# Notebook: a nanobody against a bacterial thioredoxin

The target was thioredoxin from a candidate division WOR-3 bacterium; thioredoxins are small proteins best known for thiol-disulfide exchange. The binder was a nanobody, numbered sequentially along its chain. Every structure and binding effect below was computed, and none was measured.

Target sequence: MILYLFGNQNCDICKKILEKLRYYKENFNKDIEIIYFDTETPDGMAEACFYDVWDIPQVILMKDGKIIKRWQKTAPTFEELNQLWKS

Starting binder: DVQLVESGGGLVQAGGSLRVSCAASGRTSGTFVMGWFRQAPGKEREFVAAILLSDGSAYYADSVKGRFTISRDSAKNTVYLQMNSLKPEDTAVYYCAAFARLGGYSRSGFNFSSYWGQGTQVTVSS

The site on the target ran along a helical stretch, P42 to Y51, and the neighboring loops, including N10, E40, T41 and D52 to I56. It offered greasy surface (M45, A46, C49, F50), an exposed aromatic (W54) and several acids (E40, D43, E47, D52). In the starting model, binder L52 and Y59 met W54, F99 covered P42, M45 and A46, and F112 lay against D43, A46 and E47. Binder R107 paired with target E33. This design was the first parent.

## 1. Positions 52, 100 and 114

The replacements were L to R at position 52, A to G at position 100 and S to I at position 114. In the parent, L52 packed against target W54, while A100 and S114 had no steady contact. The variant underperformed the parent in silico, so the parent stayed. The model gave no reliable placement from which to read new contacts. Glycine may have loosened the binder's third loop, but the three changes cannot be separated.

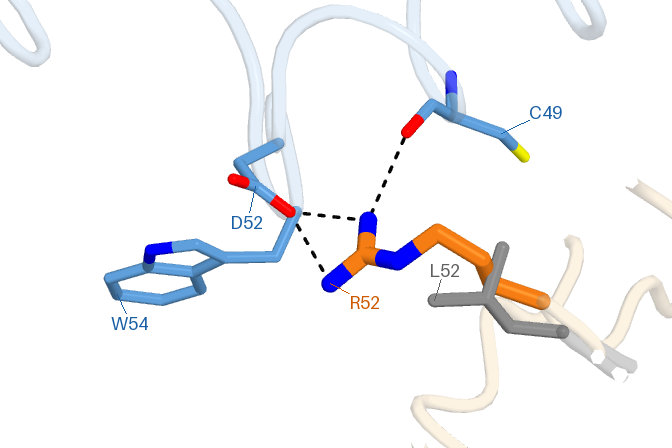
L to R at position 52 near target C49, D52 and W54, with the old side chain gray, the new one orange and the target residues blue. In every panel, a dashed line is a polar contact in that particular model; the text follows the consensus of the predictions, so the two can differ.

## 2. Positions 52 and 100

This variant combined L to R at position 52 with A to G at position 100, leaving S114 alone. The old L52 packed on target W54; A100 touched nothing steadily. It was predicted to bind worse than the parent, which was retained. Again the interface could not be modelled with confidence. Added flexibility from G100 remains a possible cause, though R52 was present too.

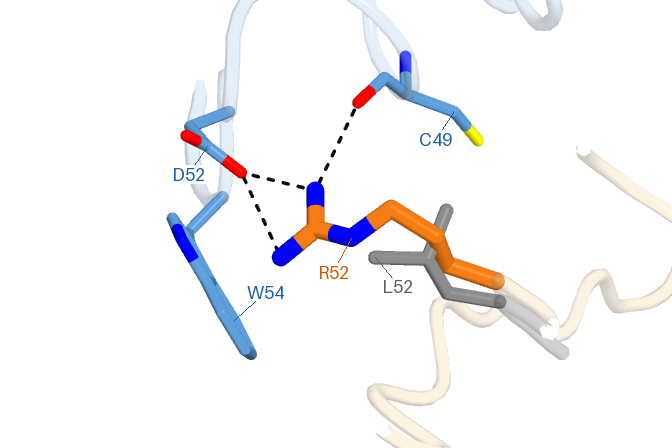
L to R at position 52, drawn with target C49, D52 and W54.

## 3. Positions 109, 112 and 114

Here G became R at position 109, F became Y at position 112 and S became I at position 114. G109 had made a hydrogen bond through its backbone to target Y4, F112 had packed on D43, A46 and E47, and S114 had been idle. The result was a predicted loss, and the parent did not change. With no dependable pose, the contacts offer no explanation.

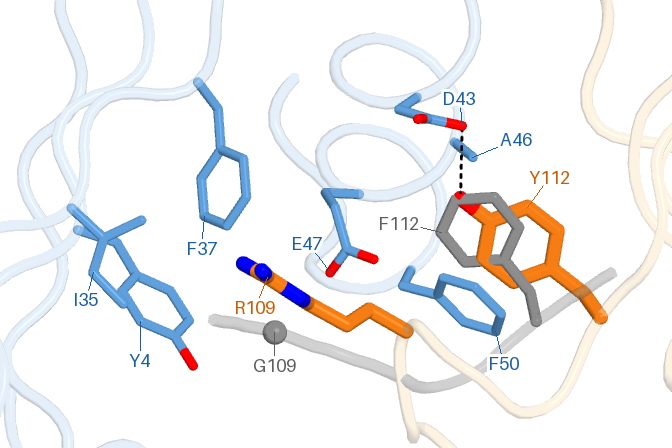
G to R at position 109 and F to Y at position 112, with target Y4, I35, F37, D43, A46, E47 and F50.

## 4. Positions 59 and 112

The replacements were Y to K at position 59 and F to Y at position 112. Y59 had packed on target W54 and hydrogen-bonded to it; F112 had rested on D43, A46 and E47. This variant outperformed the parent in silico and became the new parent. K59 still packed on W54, and Y112 kept D43 and A46 while gaining a hydrogen bond to D43. Elsewhere, binder S57 reached W54, R101 reached F50 and F110 reached A46. Tyrosine's added polarity probably suited the acid D43, but the share owed to K59 is unknown.

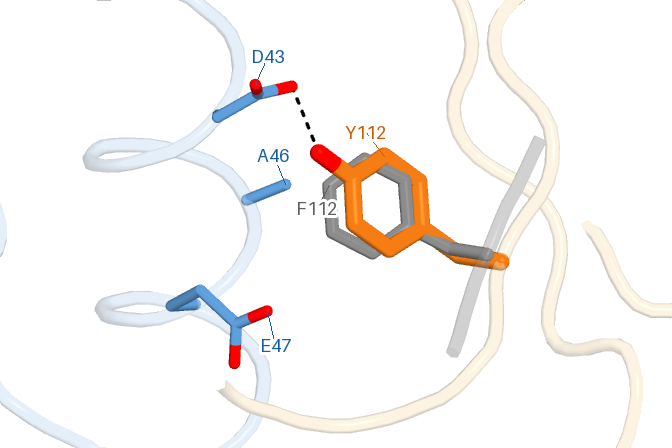
F to Y at position 112, with target D43, A46 and E47.

## 5. Positions 52 and 109

On the new parent, L became R at position 52 and G became R at position 109. L52 packed on target W54, and G109 held Y4 through a backbone hydrogen bond. The pair brought a predicted loss, leaving the parent in place. Neither arginine could be placed reliably against the target, so the cause stays open.

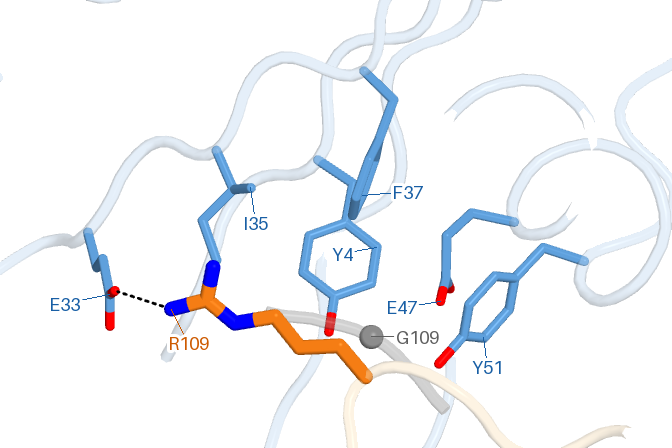
G to R at position 109, with target Y4, E33, I35, F37, E47 and Y51.

## 6. Positions 52 and 107

This variant carried L to R at position 52 and R to F at position 107. L52 packed on target W54; R107 touched I2, bonded to Y4 through its backbone and formed a salt bridge with E33. It was predicted to bind worse, and the parent stood. R52 kept W54 and gained a salt bridge with target D52. F107 packed on I2, E33 and I35, but the backbone bond from binder F110 to E47 vanished. A likely cost was the charge pairing with E33, which phenylalanine cannot supply.

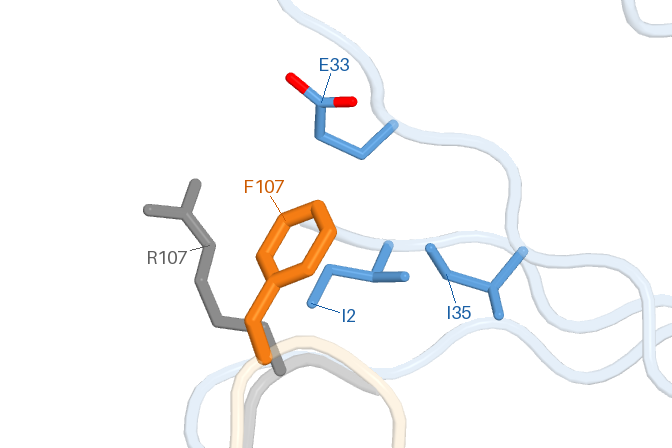
R to F at position 107, with target I2, E33 and I35.

## 7. Positions 109 and 114

G to R at position 109 was now joined by S to I at position 114. G109 had its backbone bond to target Y4, while S114 lacked a steady partner. The variant underperformed in silico; the parent was kept. R109 lay against I35 and F37, and I114 only grazed P42 and D43. Binder Y112 gained E47, but S57 lost W54, F99 lost P42 and R107 lost I2, while binder D62 sat near the like-charged E40. An arginine beside greasy I35 and F37, without an acid partner, may have been poorly satisfied.

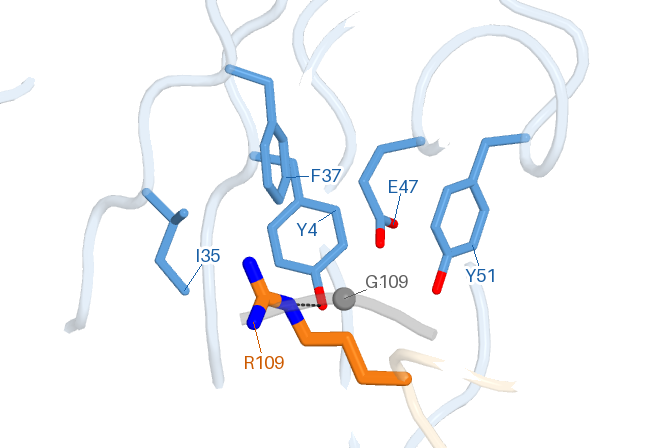
G to R at position 109, with target Y4, I35, F37, E47 and Y51.

## 8. Positions 32, 52 and 58

The replacements were F to Y at position 32, L to V at position 52 and A to V at position 58. F32 packed on target C49 and F50, L52 packed on W54, and A58 made slight contact with W54. A predicted loss followed, so nothing was carried forward. The new contacts could not be resolved. Valine is smaller than leucine and may have covered W54 less well, but the other two changes confuse the comparison.

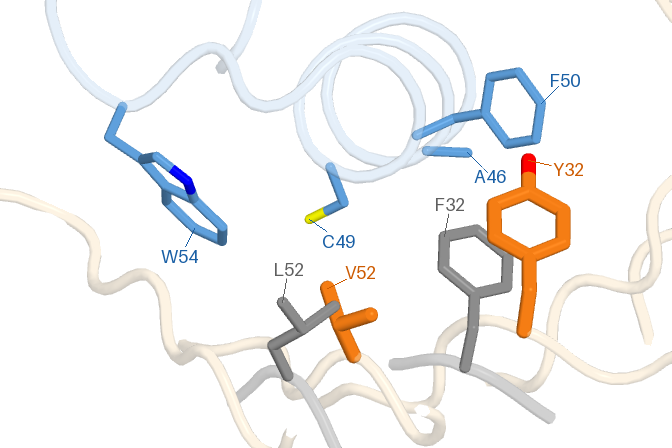
F to Y at position 32 and L to V at position 52, with target A46, C49, F50 and W54.

## 9. Positions 32, 99 and 113

F to Y at position 32 returned, alongside F to I at position 99 and S to E at position 113. F32 touched target C49 and F50, F99 covered P42, M45 and A46, and S113 had no steady contact. The variant was predicted to bind far worse, and the parent remained. No trustworthy interface emerged. Isoleucine lacks the aromatic ring that F99 offered this greasy patch, a plausible but unisolated cause.

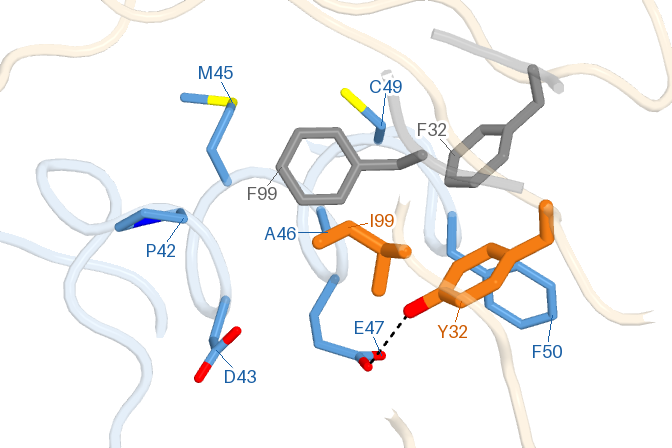
F to Y at position 32 and F to I at position 99, with target P42, D43, M45, A46, E47, C49 and F50.

## 10. Positions 52, 101 and 110

L became A at position 52, R became L at position 101 and F became Y at position 110. L52 packed on target W54 and R101 on F50; F110 touched A46, E47 and F50 and bonded to E47 through its backbone. The variant strongly underperformed in silico, and the parent held. Its contacts were too uncertain to interpret. Alanine probably offered too little side chain to cover W54, though any of the three changes could have contributed.

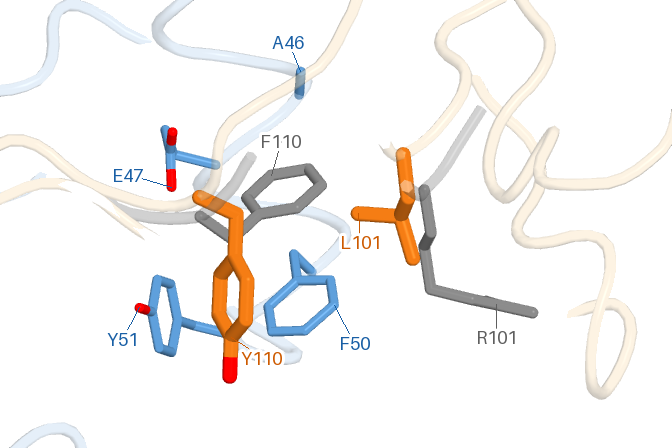
R to L at position 101 and F to Y at position 110, with target A46, E47, F50 and Y51.

## 11. Positions 109 and 113

This variant paired G to R at position 109 with S to E at position 113. G109 supplied the backbone bond to target Y4, and S113 had no lasting contact. A large predicted loss left the parent unchanged. The model could not settle the interface. E113 added negative charge near a target surface already rich in acids, so repulsion is a reasonable suspicion.

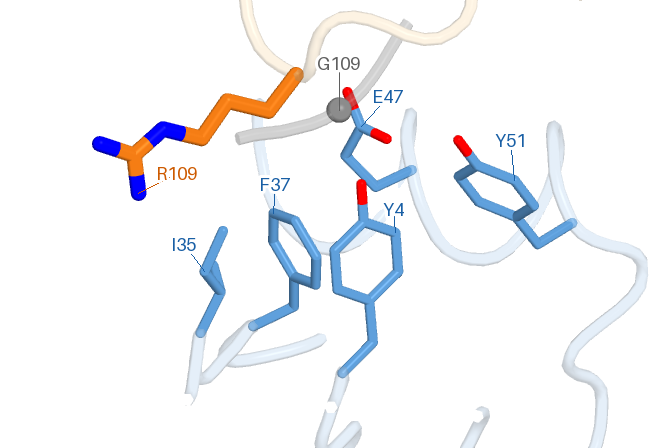
G to R at position 109, with target Y4, I35, F37, E47 and Y51.

## 12. Positions 101, 109 and 110

The changes were R to T at position 101, G to D at position 109 and F to Y at position 110. R101 had packed on target F50, G109 had bonded to Y4 through its backbone, and F110 had touched A46, E47 and F50 and bonded to E47 through its backbone. The variant was predicted to bind far worse; the parent stayed. No new contact could be trusted. D109 may have been repelled by nearby target acids, but its effect was not isolated.

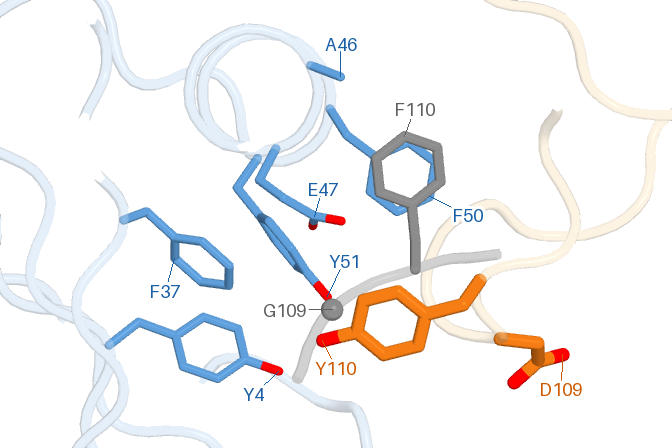
G to D at position 109 and F to Y at position 110, with target Y4, F37, A46, E47, F50 and Y51.

## 13. Positions 108 and 112

S became D at position 108 and Y became F at position 112, the latter restoring the starting residue. S108 lightly touched target Y4, I35, F37 and E47; Y112 packed on D43 and A46 and hydrogen-bonded to D43. The outcome was a large predicted loss, with the parent retained. The computed pose was unreliable. A new acid at position 108, close to E47, would be expected to repel it.

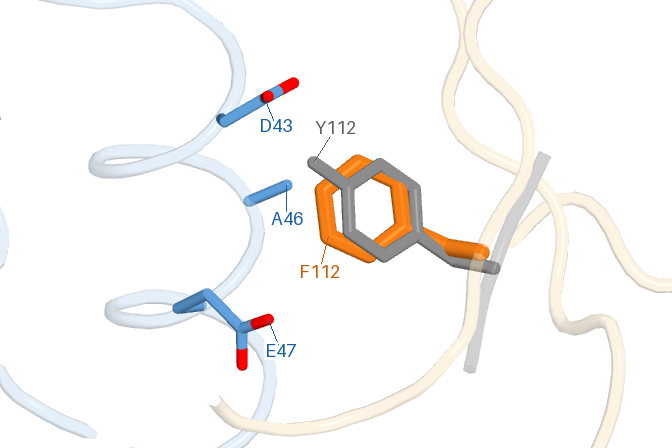
Y to F at position 112, with target D43, A46 and E47.

## 14. Positions 32 and 109

The replacements were F to S at position 32 and G to R at position 109. F32 packed on target C49 and F50, while G109 bonded to Y4 through its backbone. This variant outperformed the parent by a wide margin in silico and replaced it. The whole binder shifted. S32 barely met C49, but R109 formed a salt bridge with E47. Binder V33 and A50 gained W54, and D62 hydrogen-bonded to N10; F47 lost M45, F99 lost P42 and R101 lost F50. The opposite charges of R109 and E47 likely helped, but only alongside S32 was this arginine favorable.

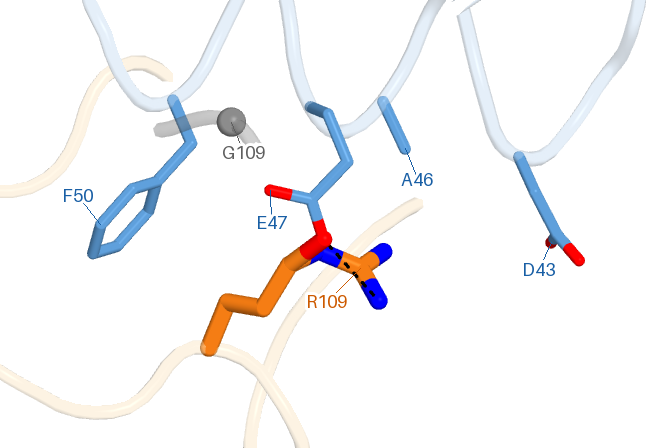
G to R at position 109, with the old binder laid onto the new pose and target D43, A46, E47 and F50 shown.

## 15. Positions 57, 99 and 106

On the shifted parent, S became D at position 57, F became Y at position 99 and S became G at position 106. S57 made slight contact with target W54, F99 packed on M45, A46 and C49, and S106 was idle. The variant was predicted to bind far worse and was not adopted. The pose moved again: Y99 kept only A46, D57 still grazed W54, and G106 remained idle. Binder D62 lost its bond to N10, and R101 lost its salt bridge with D52. Tyrosine's polar hydroxyl may have suited the greasy patch poorly.

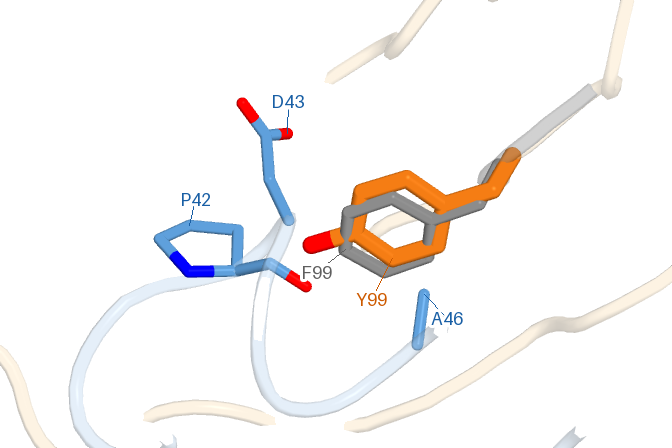
F to Y at position 99, with the old binder laid onto the new pose and target P42, D43 and A46 shown.

## 16. Positions 58, 99 and 105

A became V at position 58, F became W at position 99 and Y became E at position 105. A58 grazed target W54, F99 covered M45, A46 and C49, and Y105 packed on I67. The variant performed level with the parent in silico, so the parent was kept. W99 held all three of F99's contacts and added a hydrogen bond to the backbone of P42; V58 still grazed W54, while E105 touched nothing. As the pose shifted, V33 gained M45 and Y112 gained C49, but A50 lost W54 and R101 lost D52. Gains and losses may simply have balanced.

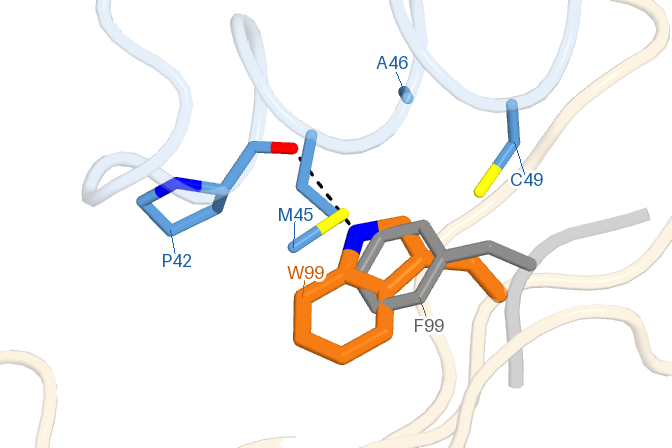
F to W at position 99, with target P42, M45, A46 and C49.

## 17. Positions 52, 112 and 114

This variant combined L to R at position 52, Y to I at position 112 and S to I at position 114. L52 packed on target W54, whereas Y112 and S114 had no steady contact in this pose. It was predicted to bind better than the parent and took its place. R52 still packed on W54, I112 covered A46, C49 and F50, and I114 met P42 and A46. Binder F99 regained P42, and R101 hydrogen-bonded to the backbone of F50, while A50 lost W54 and R101 lost D52. The two isoleucines probably suited the target's greasy helix surface, though R52 came with them.

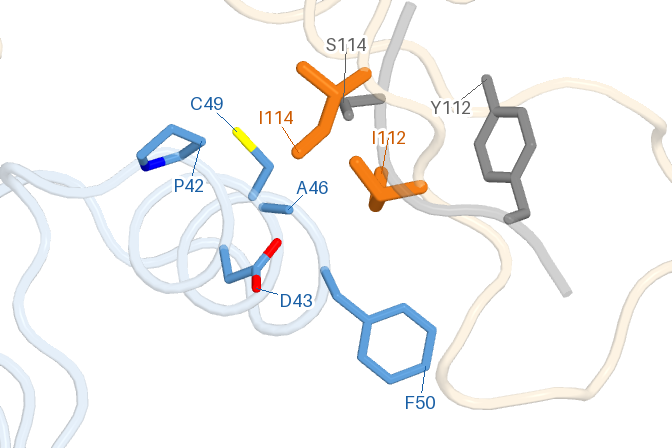
Y to I at position 112 and S to I at position 114, with target P42, D43, A46, C49 and F50.

## 18. Positions 59, 99 and 108

K became Y at position 59, restoring the starting residue, while F became R at position 99 and S became D at position 108. K59 packed on target W54 and hydrogen-bonded to its backbone, F99 covered P42, M45, A46 and C49, and S108 was idle. A large predicted loss left the parent in place. The new interface could not be placed reliably. A charged R99 would be expected to fit poorly against that greasy patch, though the other changes may also have hurt.

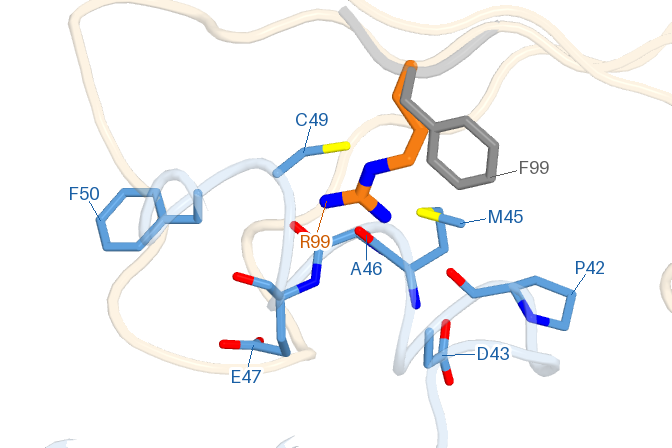
F to R at position 99, with the variant laid onto the earlier design's pose and target P42, D43, M45, A46, E47, C49 and F50 shown.

## The best design and what the target wants

The best design was variant 17, predicted to bind far better than the start. It carried S32, R52, K59, R109, I112 and I114.

Final binder: DVQLVESGGGLVQAGGSLRVSCAASGRTSGTSVMGWFRQAPGKEREFVAAIRLSDGSAKYADSVKGRFTISRDSAKNTVYLQMNSLKPEDTAVYYCAAFARLGGYSRSRFNISIYWGQGTQVTVSS

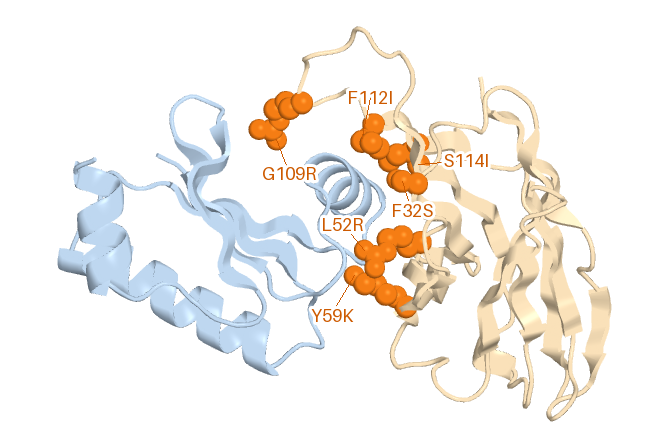
The whole final complex, with the target pale blue, the binder pale orange and the side chains that differ from the start shown as orange spheres.

The predictions favor a large aromatic at binder position 99 against P42, M45, A46 and C49. F served best, W was neutral in company, and variants with I, Y or R there fell far behind. In the final pose, positions 112 and 114 suit greasy side chains against P42, A46, C49 and F50. That preference depends on the pose: Y112 accompanied an earlier gain, and I114 appeared in losing variants before the binder shifted.

At W54, positions 52 and 59 need side chains long enough to keep contact. K59 was carried through both later gains; R52 succeeded only in the last, after several losses in other settings, and variants with the smaller V52 or A52 did worse. R109 likewise paid off only with S32, when it paired with E47. R101 is worth keeping, since variants with L or T there lost heavily.

What to avoid, on this evidence, is extra negative charge facing the target's acids: every variant with D108, D109 or E113 was predicted to bind far worse. Each had companion changes, so these remain cautions rather than isolated effects.